Target, the small CPxCG-related zinc finger protein from Haloplanus vescus: MSAVATELQPSPESLTCSLCGTSIDDAGYLPATDRGATYEPIADEAVCGTCGFNEVGMAGCAPAVDDVTDPGPDAVLLYVQRTDEGFEVVSVKR

Starting design, an 86-residue minibinder: SKEKERKLYLVVRENPLAMRAMLFARKQLKKHGSVSKKALEKFIEKRMGGNEKAAKEFMERFRKFLKKNRELFPPKIVDALLKILN

Computed backbone of the complex, before any changes:
Amino acid sequence: MSAVATELQPSPESLTCSLCGTSIDDAGYLPATDRGATYEPIADEAVCGTCGFNEVGMAGCAPAVDDVTDPGPDAVLLYVQRTDEGFEVVSVKR
Amino acid sequence: SKEKERKLYLVVRENPLAMRAMLFARKQLKKHGSVSKKALEKFIEKRMGGNEKAAKEFMERFRKFLKKNRELFPPKIVDALLKILN
Repeated sequence: MSAVATELQPSPESLTCSLCGTSIDDAGYLPATDRGATYEPIADEAVCGTCGFNEVGMAGCAPAVDDVTDPGPDAVLLYVQRTDEGFEVVSVKR
Repeated sequence: SKEKERKLYLVVRENPLAMRAMLFARKQLKKHGSVSKKALEKFIEKRMGGNEKAAKEFMERFRKFLKKNRELFPPKIVDALLKILN
């Protein structure tokens, strides 16, 4: 089994939550299109950790892809973390 | 900013269905340029097990929620929703 390290292309320099307008300074949810070698971000649909927290309090579940974006066959929801130069993918939810 | 973040956390925690409605509305705005009241009501009805009465009652509570909390959310989304809920 090979692990494919798929990167954001382009990697956004900044993200703003599409629900509350707050800058995503640490981590958040970023929908993207899986292009195989890369994830193409849908940057204007990013959601901060607070707004993306599904069923707040009890389950602690991440939002589903179709909660955040219109799902296409290649849509994924990335959990991303800020770095000095942009954002890195921490996990992927299909 | 930190005070807004604390308030947002509490509001989101206490109002999960309203946040789902907000996400639905944001998606409709991007795709269609407007929010359909009928589509939103159907979305809520499905999440309430097909209970049409409960969905209509939620729509009124959602209108009040938006008026109460409008400073926490982008004016574009709030204004589009209040346009169809008022």

The site combines two cysteine-bearing loops of the target, around Leu19 and Cys20 and around Thr50 and Cys51, with an acidic rim that includes Asp44, Glu45 and Asp67. The binder meets it mainly through helices 1 and 2, along with a loop and part of helix 5. All structures here are computed, and every statement about binding is a prediction drawn from them, not a measurement.

## Variant 1: position 9

The first mutation puts phenylalanine in place of Tyr9, a helix 1 residue that only grazes target Thr50. Predicted binding is unchanged, and the starting design remains the current lead. Phe9 grazes Thr50 in the same way, suggesting that the hydroxyl contributes little.

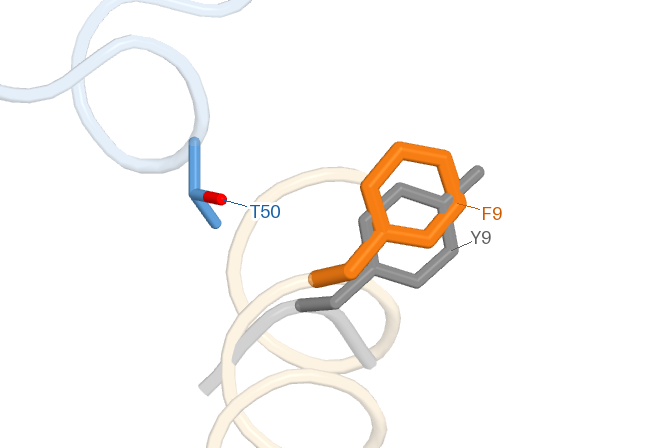
Phenylalanine in place of Tyr9 near Thr50, with the old side chain gray, the new one orange and the target blue. The close-ups each come from a single predicted structure, whose polar contacts are dashed; a bond that most other predictions lack is treated as absent in the text.

## Variant 2: position 8

Glutamate goes in place of Leu8, which lies in helix 1 against target Cys20, Thr50 and Cys51. This is predicted to weaken binding, and the leucine stays. Glu8 makes no lasting contact, and binder Met19 loses Cys51, although binder Val12 picks it up. A carboxylate is probably a poor cover for this largely nonpolar patch.

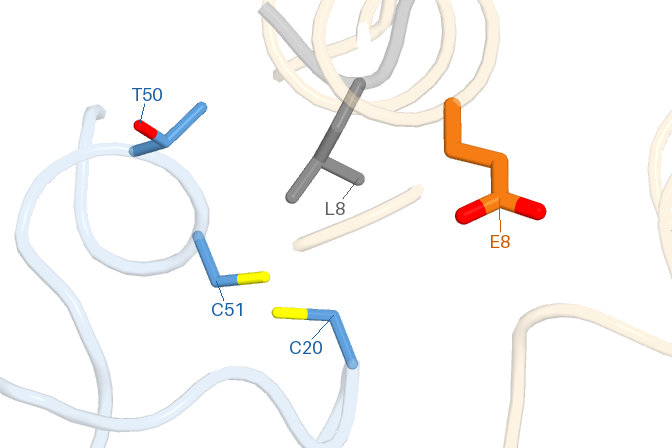
Glutamate in place of Leu8, with target Cys20, Thr50 and Cys51.

## Variant 3: position 81

This variant has isoleucine in place of Leu81, a helix 5 residue with no regular target contact. Predicted binding is improved, and the variant becomes the current lead.

Ile81 also stays clear of the target. Elsewhere, binder Met19 and Met22 now rest on target Leu19 while Arg26 leaves it, and binder Arg20 gains a hydrogen bond to the backbone of target Gly52. The effect seems indirect, perhaps a change in how the binder's helices settle together.

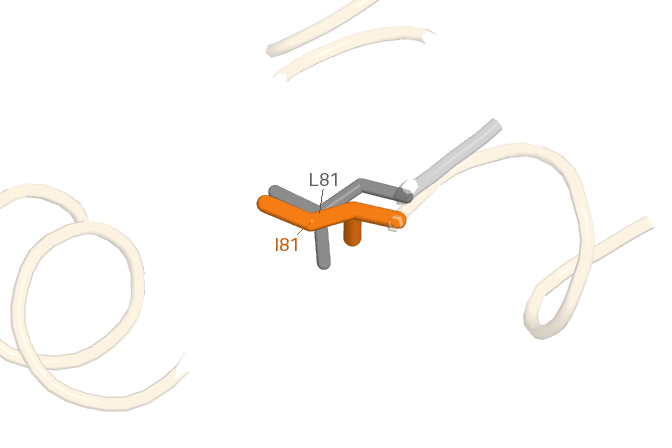
Isoleucine in place of Leu81, with no target residue near enough to draw.

## Variant 4: position 8

Phenylalanine is tried in place of Leu8, the side chain covering target Cys20, Thr50 and Cys51. The result is a predicted loss, so the current lead stands. Phe8 touches the same three residues, so the contacts alone do not explain it. Taken with the glutamate variant, it suggests that the patch suits leucine's size and shape as well as its nonpolar character.

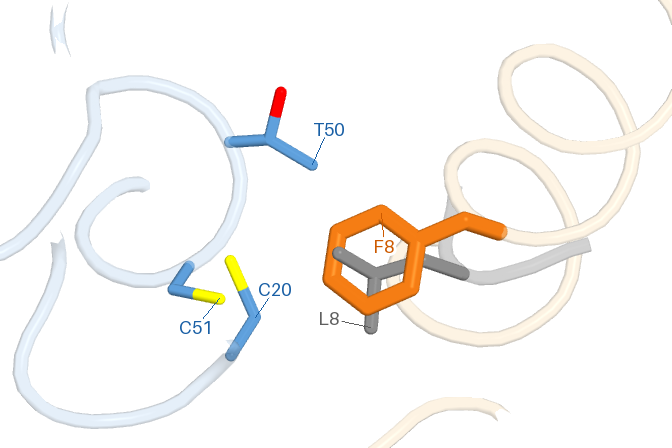
Phenylalanine in place of Leu8, beside target Cys20, Thr50 and Cys51.

## Variant 5: positions 23 and 72

Two mutations come together: phenylalanine in place of Leu23, which contacts target Leu19 from helix 2, and tyrosine in place of Leu72, which brushes target Cys20 from helix 4. Predicted binding is about the same, and neither is kept.

Phe23 reaches target Leu19, Val47, Asp67 and Val68, while Tyr72 remains peripheral. Binder Met19 and Met22 lose target Leu19, Arg26 regains it, and the bond to Gly52 disappears. Gains and losses may cancel, though the two mutations cannot be judged separately.

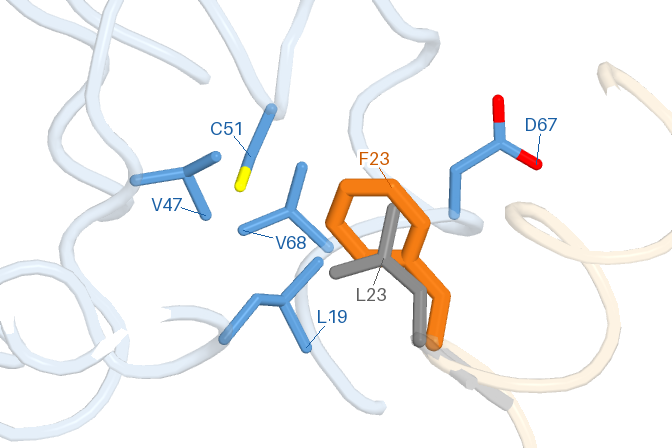
Phenylalanine in place of Leu23, among target Leu19, Val47, Cys51, Asp67 and Val68.

## Variant 6: position 12

Here glutamate stands in place of Val12, which sits against target Thr50 in helix 1. Predicted binding is sharply reduced, and the valine stays. The variant has no reliable modelled placement on the target, so its contacts cannot be read. Burying a charge beside Thr50 is a likely cost.

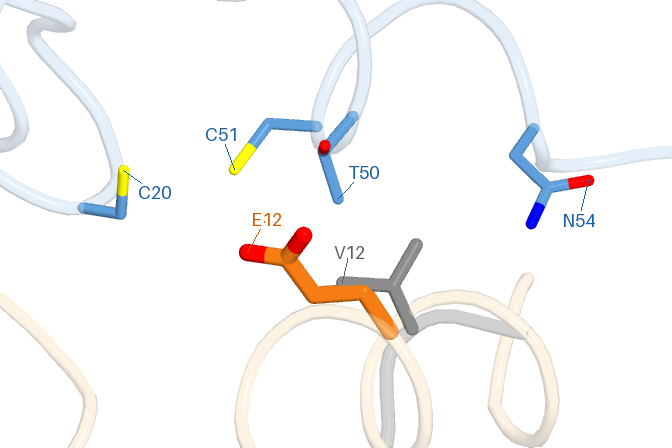
Glutamate in place of Val12, overlaid on the earlier design's pose near target Cys20, Thr50, Cys51 and Asn54.

## Variant 7: position 22

The mutation is phenylalanine in place of Met22, a helix 2 residue leaning on target Leu19. A large predicted loss follows, and the current lead is retained. No dependable arrangement of the complex emerges. The rigid ring may not fit a space that flexible methionine can follow, either at the interface or within the binder.

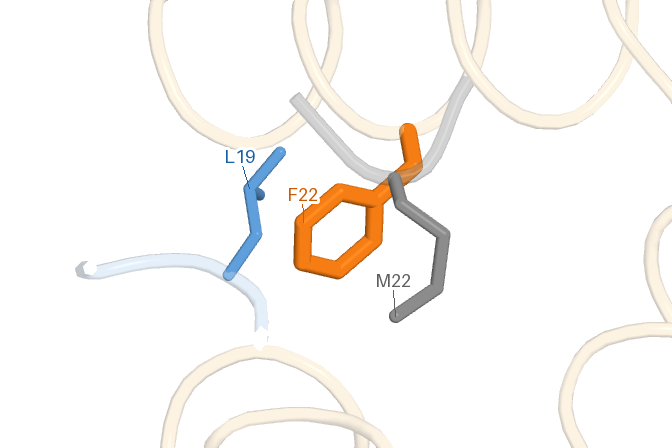
Phenylalanine in place of Met22, next to target Leu19.

## Variant 8: positions 20 and 68

This variant pairs leucine in place of Arg20 with glutamate in place of Lys68. Arg20, in helix 2, forms a salt bridge with target Asp67 and a hydrogen bond to the Gly52 backbone; Lys68, in helix 4, has no persistent target contact. The pair is predicted to strengthen binding, and both mutations enter the current lead.

Leu20 still lies against Asp67, without the polar bonds, and Glu68 stays off the target. Binder Val12 gains target Val56 and binder Phe73 gains Cys20, while binder Met19 loses Leu19. Better nonpolar packing may outweigh the lost salt bridge, but neither mutation can be credited alone.

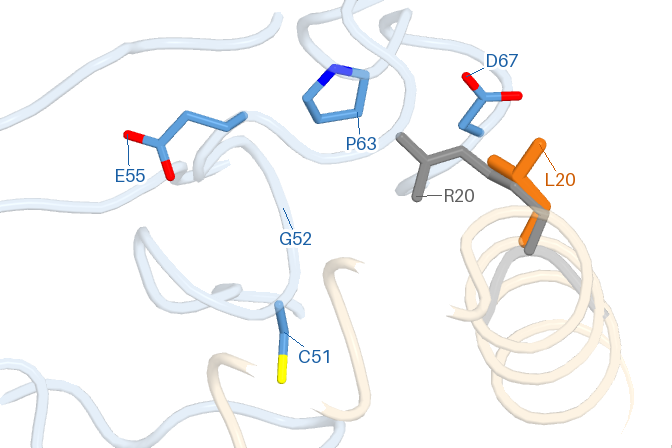
Leucine in place of Arg20, with target Cys51, Gly52, Glu55, Pro63 and Asp67.

## Variant 9: position 19

Tryptophan goes in place of the binder's Met19, which touches target Cys51 from helix 2. This is predicted to weaken binding greatly, and it is not carried forward. The binder's position on the target becomes uncertain. The indole is plausibly too bulky to sit by Cys51 without disturbing its neighbors.

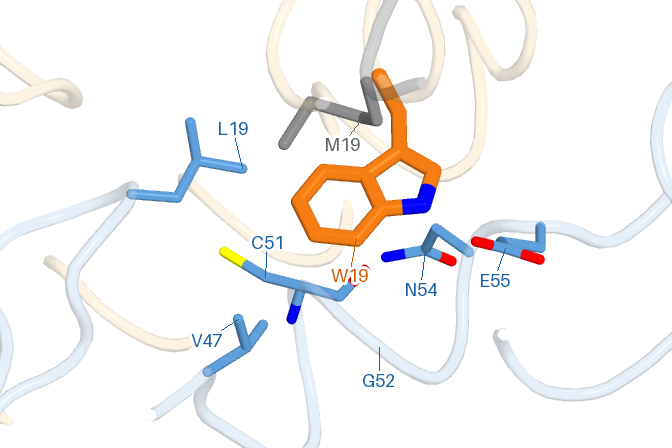
Tryptophan in place of Met19, near target Leu19, Val47, Cys51 and Gly52.

## Variant 10: position 23

Glutamate is tried in place of Leu23, now in contact with target Leu19 and Asp67. Predicted binding falls steeply, leaving the current lead as it is. There is no trustworthy pose to inspect, but a carboxylate here would face both a hydrophobic side chain and another acid. That could explain why the variant with nonpolar phenylalanine is tolerated and this one is not.

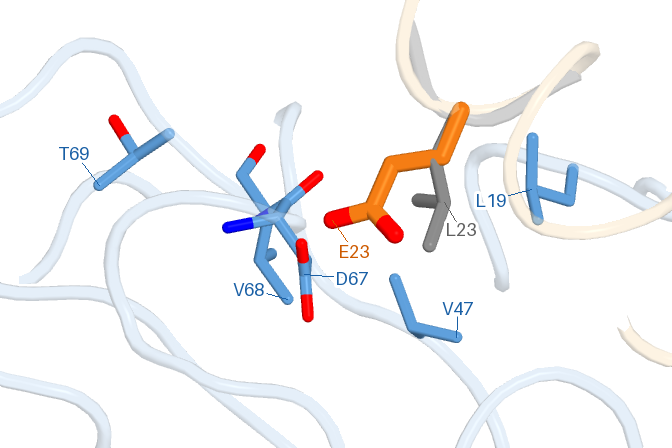
Glutamate in place of Leu23, overlaid on the earlier design's pose by target Leu19, Val47, Asp67 and Val68.

## Variant 11: position 26

This variant has glutamate in place of Arg26. From helix 2, the arginine forms a salt bridge with target Glu45, hydrogen-bonds to Ser18 and the Val68 backbone, and lies along Leu19. The predicted loss is large, and the arginine stays. No convincing complex is modelled. Glutamate cannot donate those hydrogen bonds and probably repels Glu45.

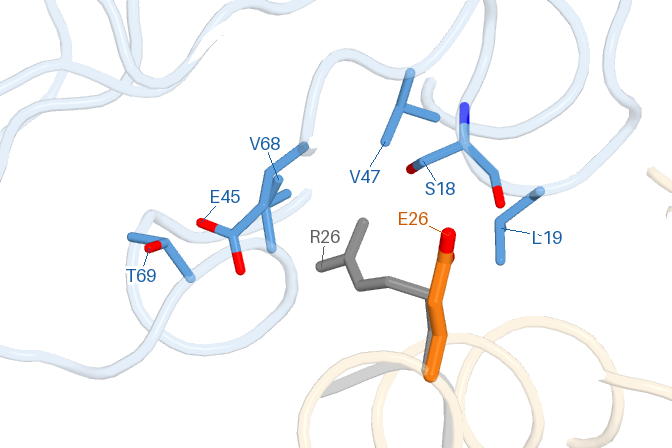
Glutamate in place of Arg26, overlaid on the earlier design's pose with target Ser18, Leu19, Glu45 and Val68.

## Variant 12: positions 26 and 30

Asparagine in place of Arg26 is combined with arginine in place of Lys30. Arg26 links target Ser18, Leu19, Glu45 and Val68, while Lys30, one turn along, forms salt bridges with Asp44 and Glu45. Predicted binding is much reduced, and both mutations are dropped.

The pose is again unresolved. Short, neutral asparagine lacks arginine's reach and charge, making it the likelier cause given the glutamate result, but Arg30 is not tested alone.

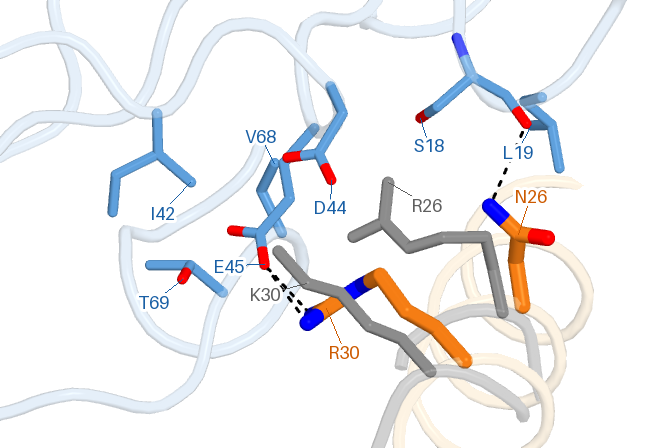
Asparagine in place of Arg26 and arginine in place of Lys30, with target Ser18, Asp44, Glu45 and Val68.

## Variant 13: position 74

Valine goes in place of Pro74, a loop residue resting on target Leu19 and Cys20. The outcome is a large predicted gain, and this variant becomes the current lead.

Val74 keeps both contacts and adds a hydrogen bond between its backbone and that of Leu19. Proline has no amide hydrogen to donate, so valine probably supplies a missing donor while preserving the nonpolar contact. In addition, binder Ile77 meets Leu19, and Arg26 bonds to the backbone of target Glu45.

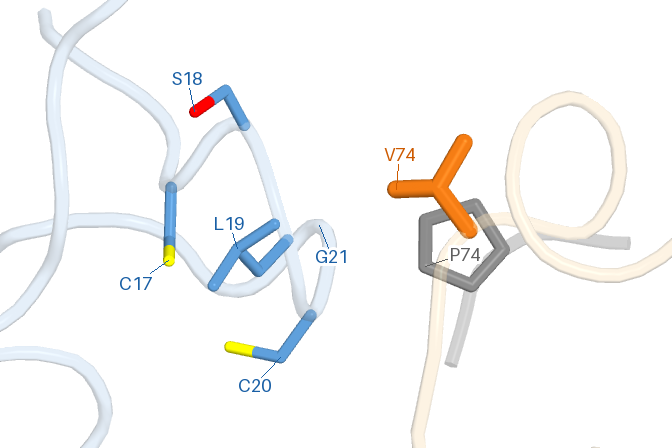
Valine in place of Pro74, against the target loop from Cys17 to Gly21.

## Variant 14: positions 9 and 19

The mutations are valine in place of Tyr9, which now contacts target Val56, and tryptophan in place of Met19, which contacts Cys51 and Phe53. Together they are predicted to weaken binding severely, and neither is adopted.

Val9 touches Thr50. Trp19 spreads over target Leu19, Cys51, Gly52, Asn54 and Pro63 and bonds to the Cys51 backbone, but binder Val12 loses Thr50, Cys51 and Val56. The indole may gain its contacts by displacing helix 1. That fits tryptophan's earlier result, though Val9 could also contribute.

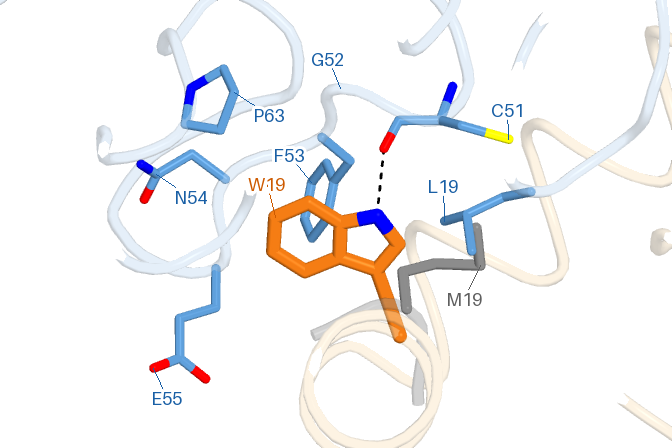
Tryptophan in place of Met19, among target Leu19, Cys51, Gly52, Phe53, Asn54 and Pro63.

## Variant 15: position 16

Threonine is tried in place of Pro16, which touches target Phe53 from helix 2. Predicted binding holds steady, so the proline remains. Thr16 keeps Phe53 and also reaches Met58, an extra contact that apparently adds little.

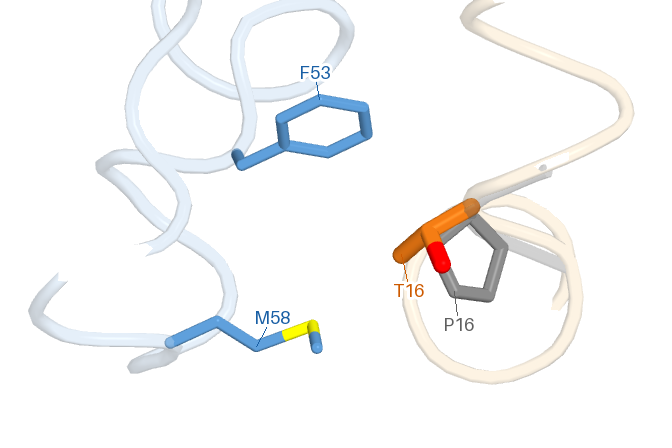
Threonine in place of Pro16, with target Phe53 and Met58.

## Variant 16: position 9

Lysine goes in place of Tyr9, the helix 1 neighbor of target Val56. Predicted binding is essentially unchanged, and the current lead is kept. Lys9 contacts Thr50 instead, and binder Val12 loses Cys51. Since phenylalanine is also neutral here, this looks like a tolerant position at the edge of the interface.

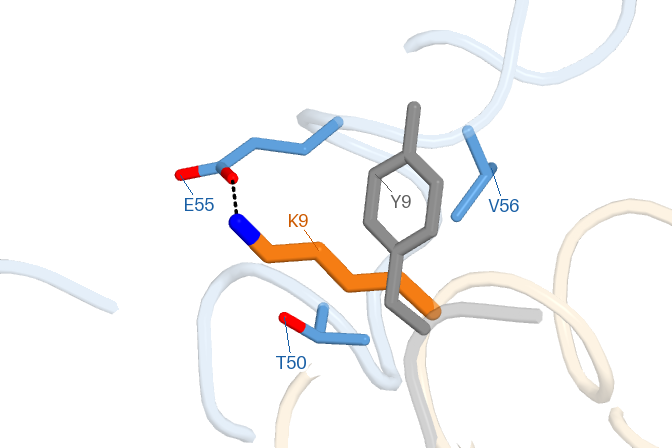
Lysine in place of Tyr9, near target Thr50, Glu55 and Val56.

## What the target wants

The best design overall is variant 13: SKEKERKLYLVVRENPLAMLAMLFARKQLKKHGSVSKKALEKFIEKRMGGNEKAAKEFMERFRKFLKENRELFVPKIVDAILKILN

It carries isoleucine in place of Leu81, leucine in place of Arg20, glutamate in place of Lys68 and valine in place of Pro74. Its modelled interface is confident, and its predicted binding is much stronger than that of the starting design.

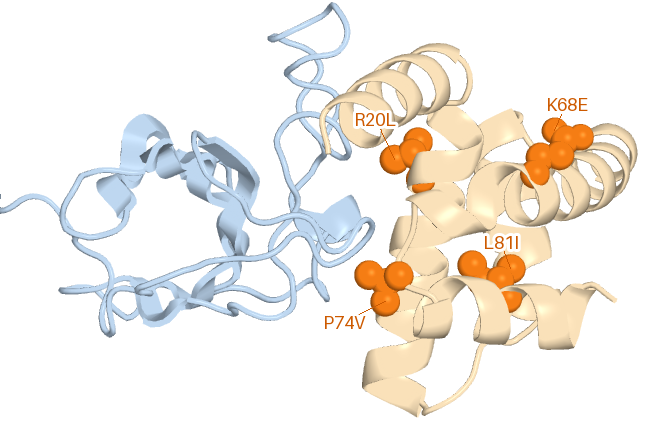
The final complex, with the target pale blue, the binder pale orange and the side chains changed from the start as orange spheres.

The predictions favor moderately sized nonpolar side chains over the target's cysteine loops. Binder Leu8, Val12 and Met19 cover Cys20, Thr50, Cys51 and Phe53, with Leu20 also meeting Phe53. Binder Leu23, Phe73, Val74 and Ile77 surround target Leu19, where position 74 is best served by a nonpolar residue with a free backbone amide. Away from the interface, isoleucine is preferred to leucine at 81.

At the acidic rim, the predictions favor long, positive side chains, above all Arg26, with its salt bridge to target Glu45 and its hydrogen bonds. Binder Lys30 pairs with Asp44 and Glu45, and Arg47 with Asp67, though neither is tested alone. Positions 9 and 16 allow some variation.

The changes to avoid are glutamate at binder positions 8, 12, 23 or 26, the loss of Arg26, and bulky aromatic rings at 8, 19 or 22. Extra contacts from one large side chain do not ensure a predicted gain, especially when its neighbors lose theirs.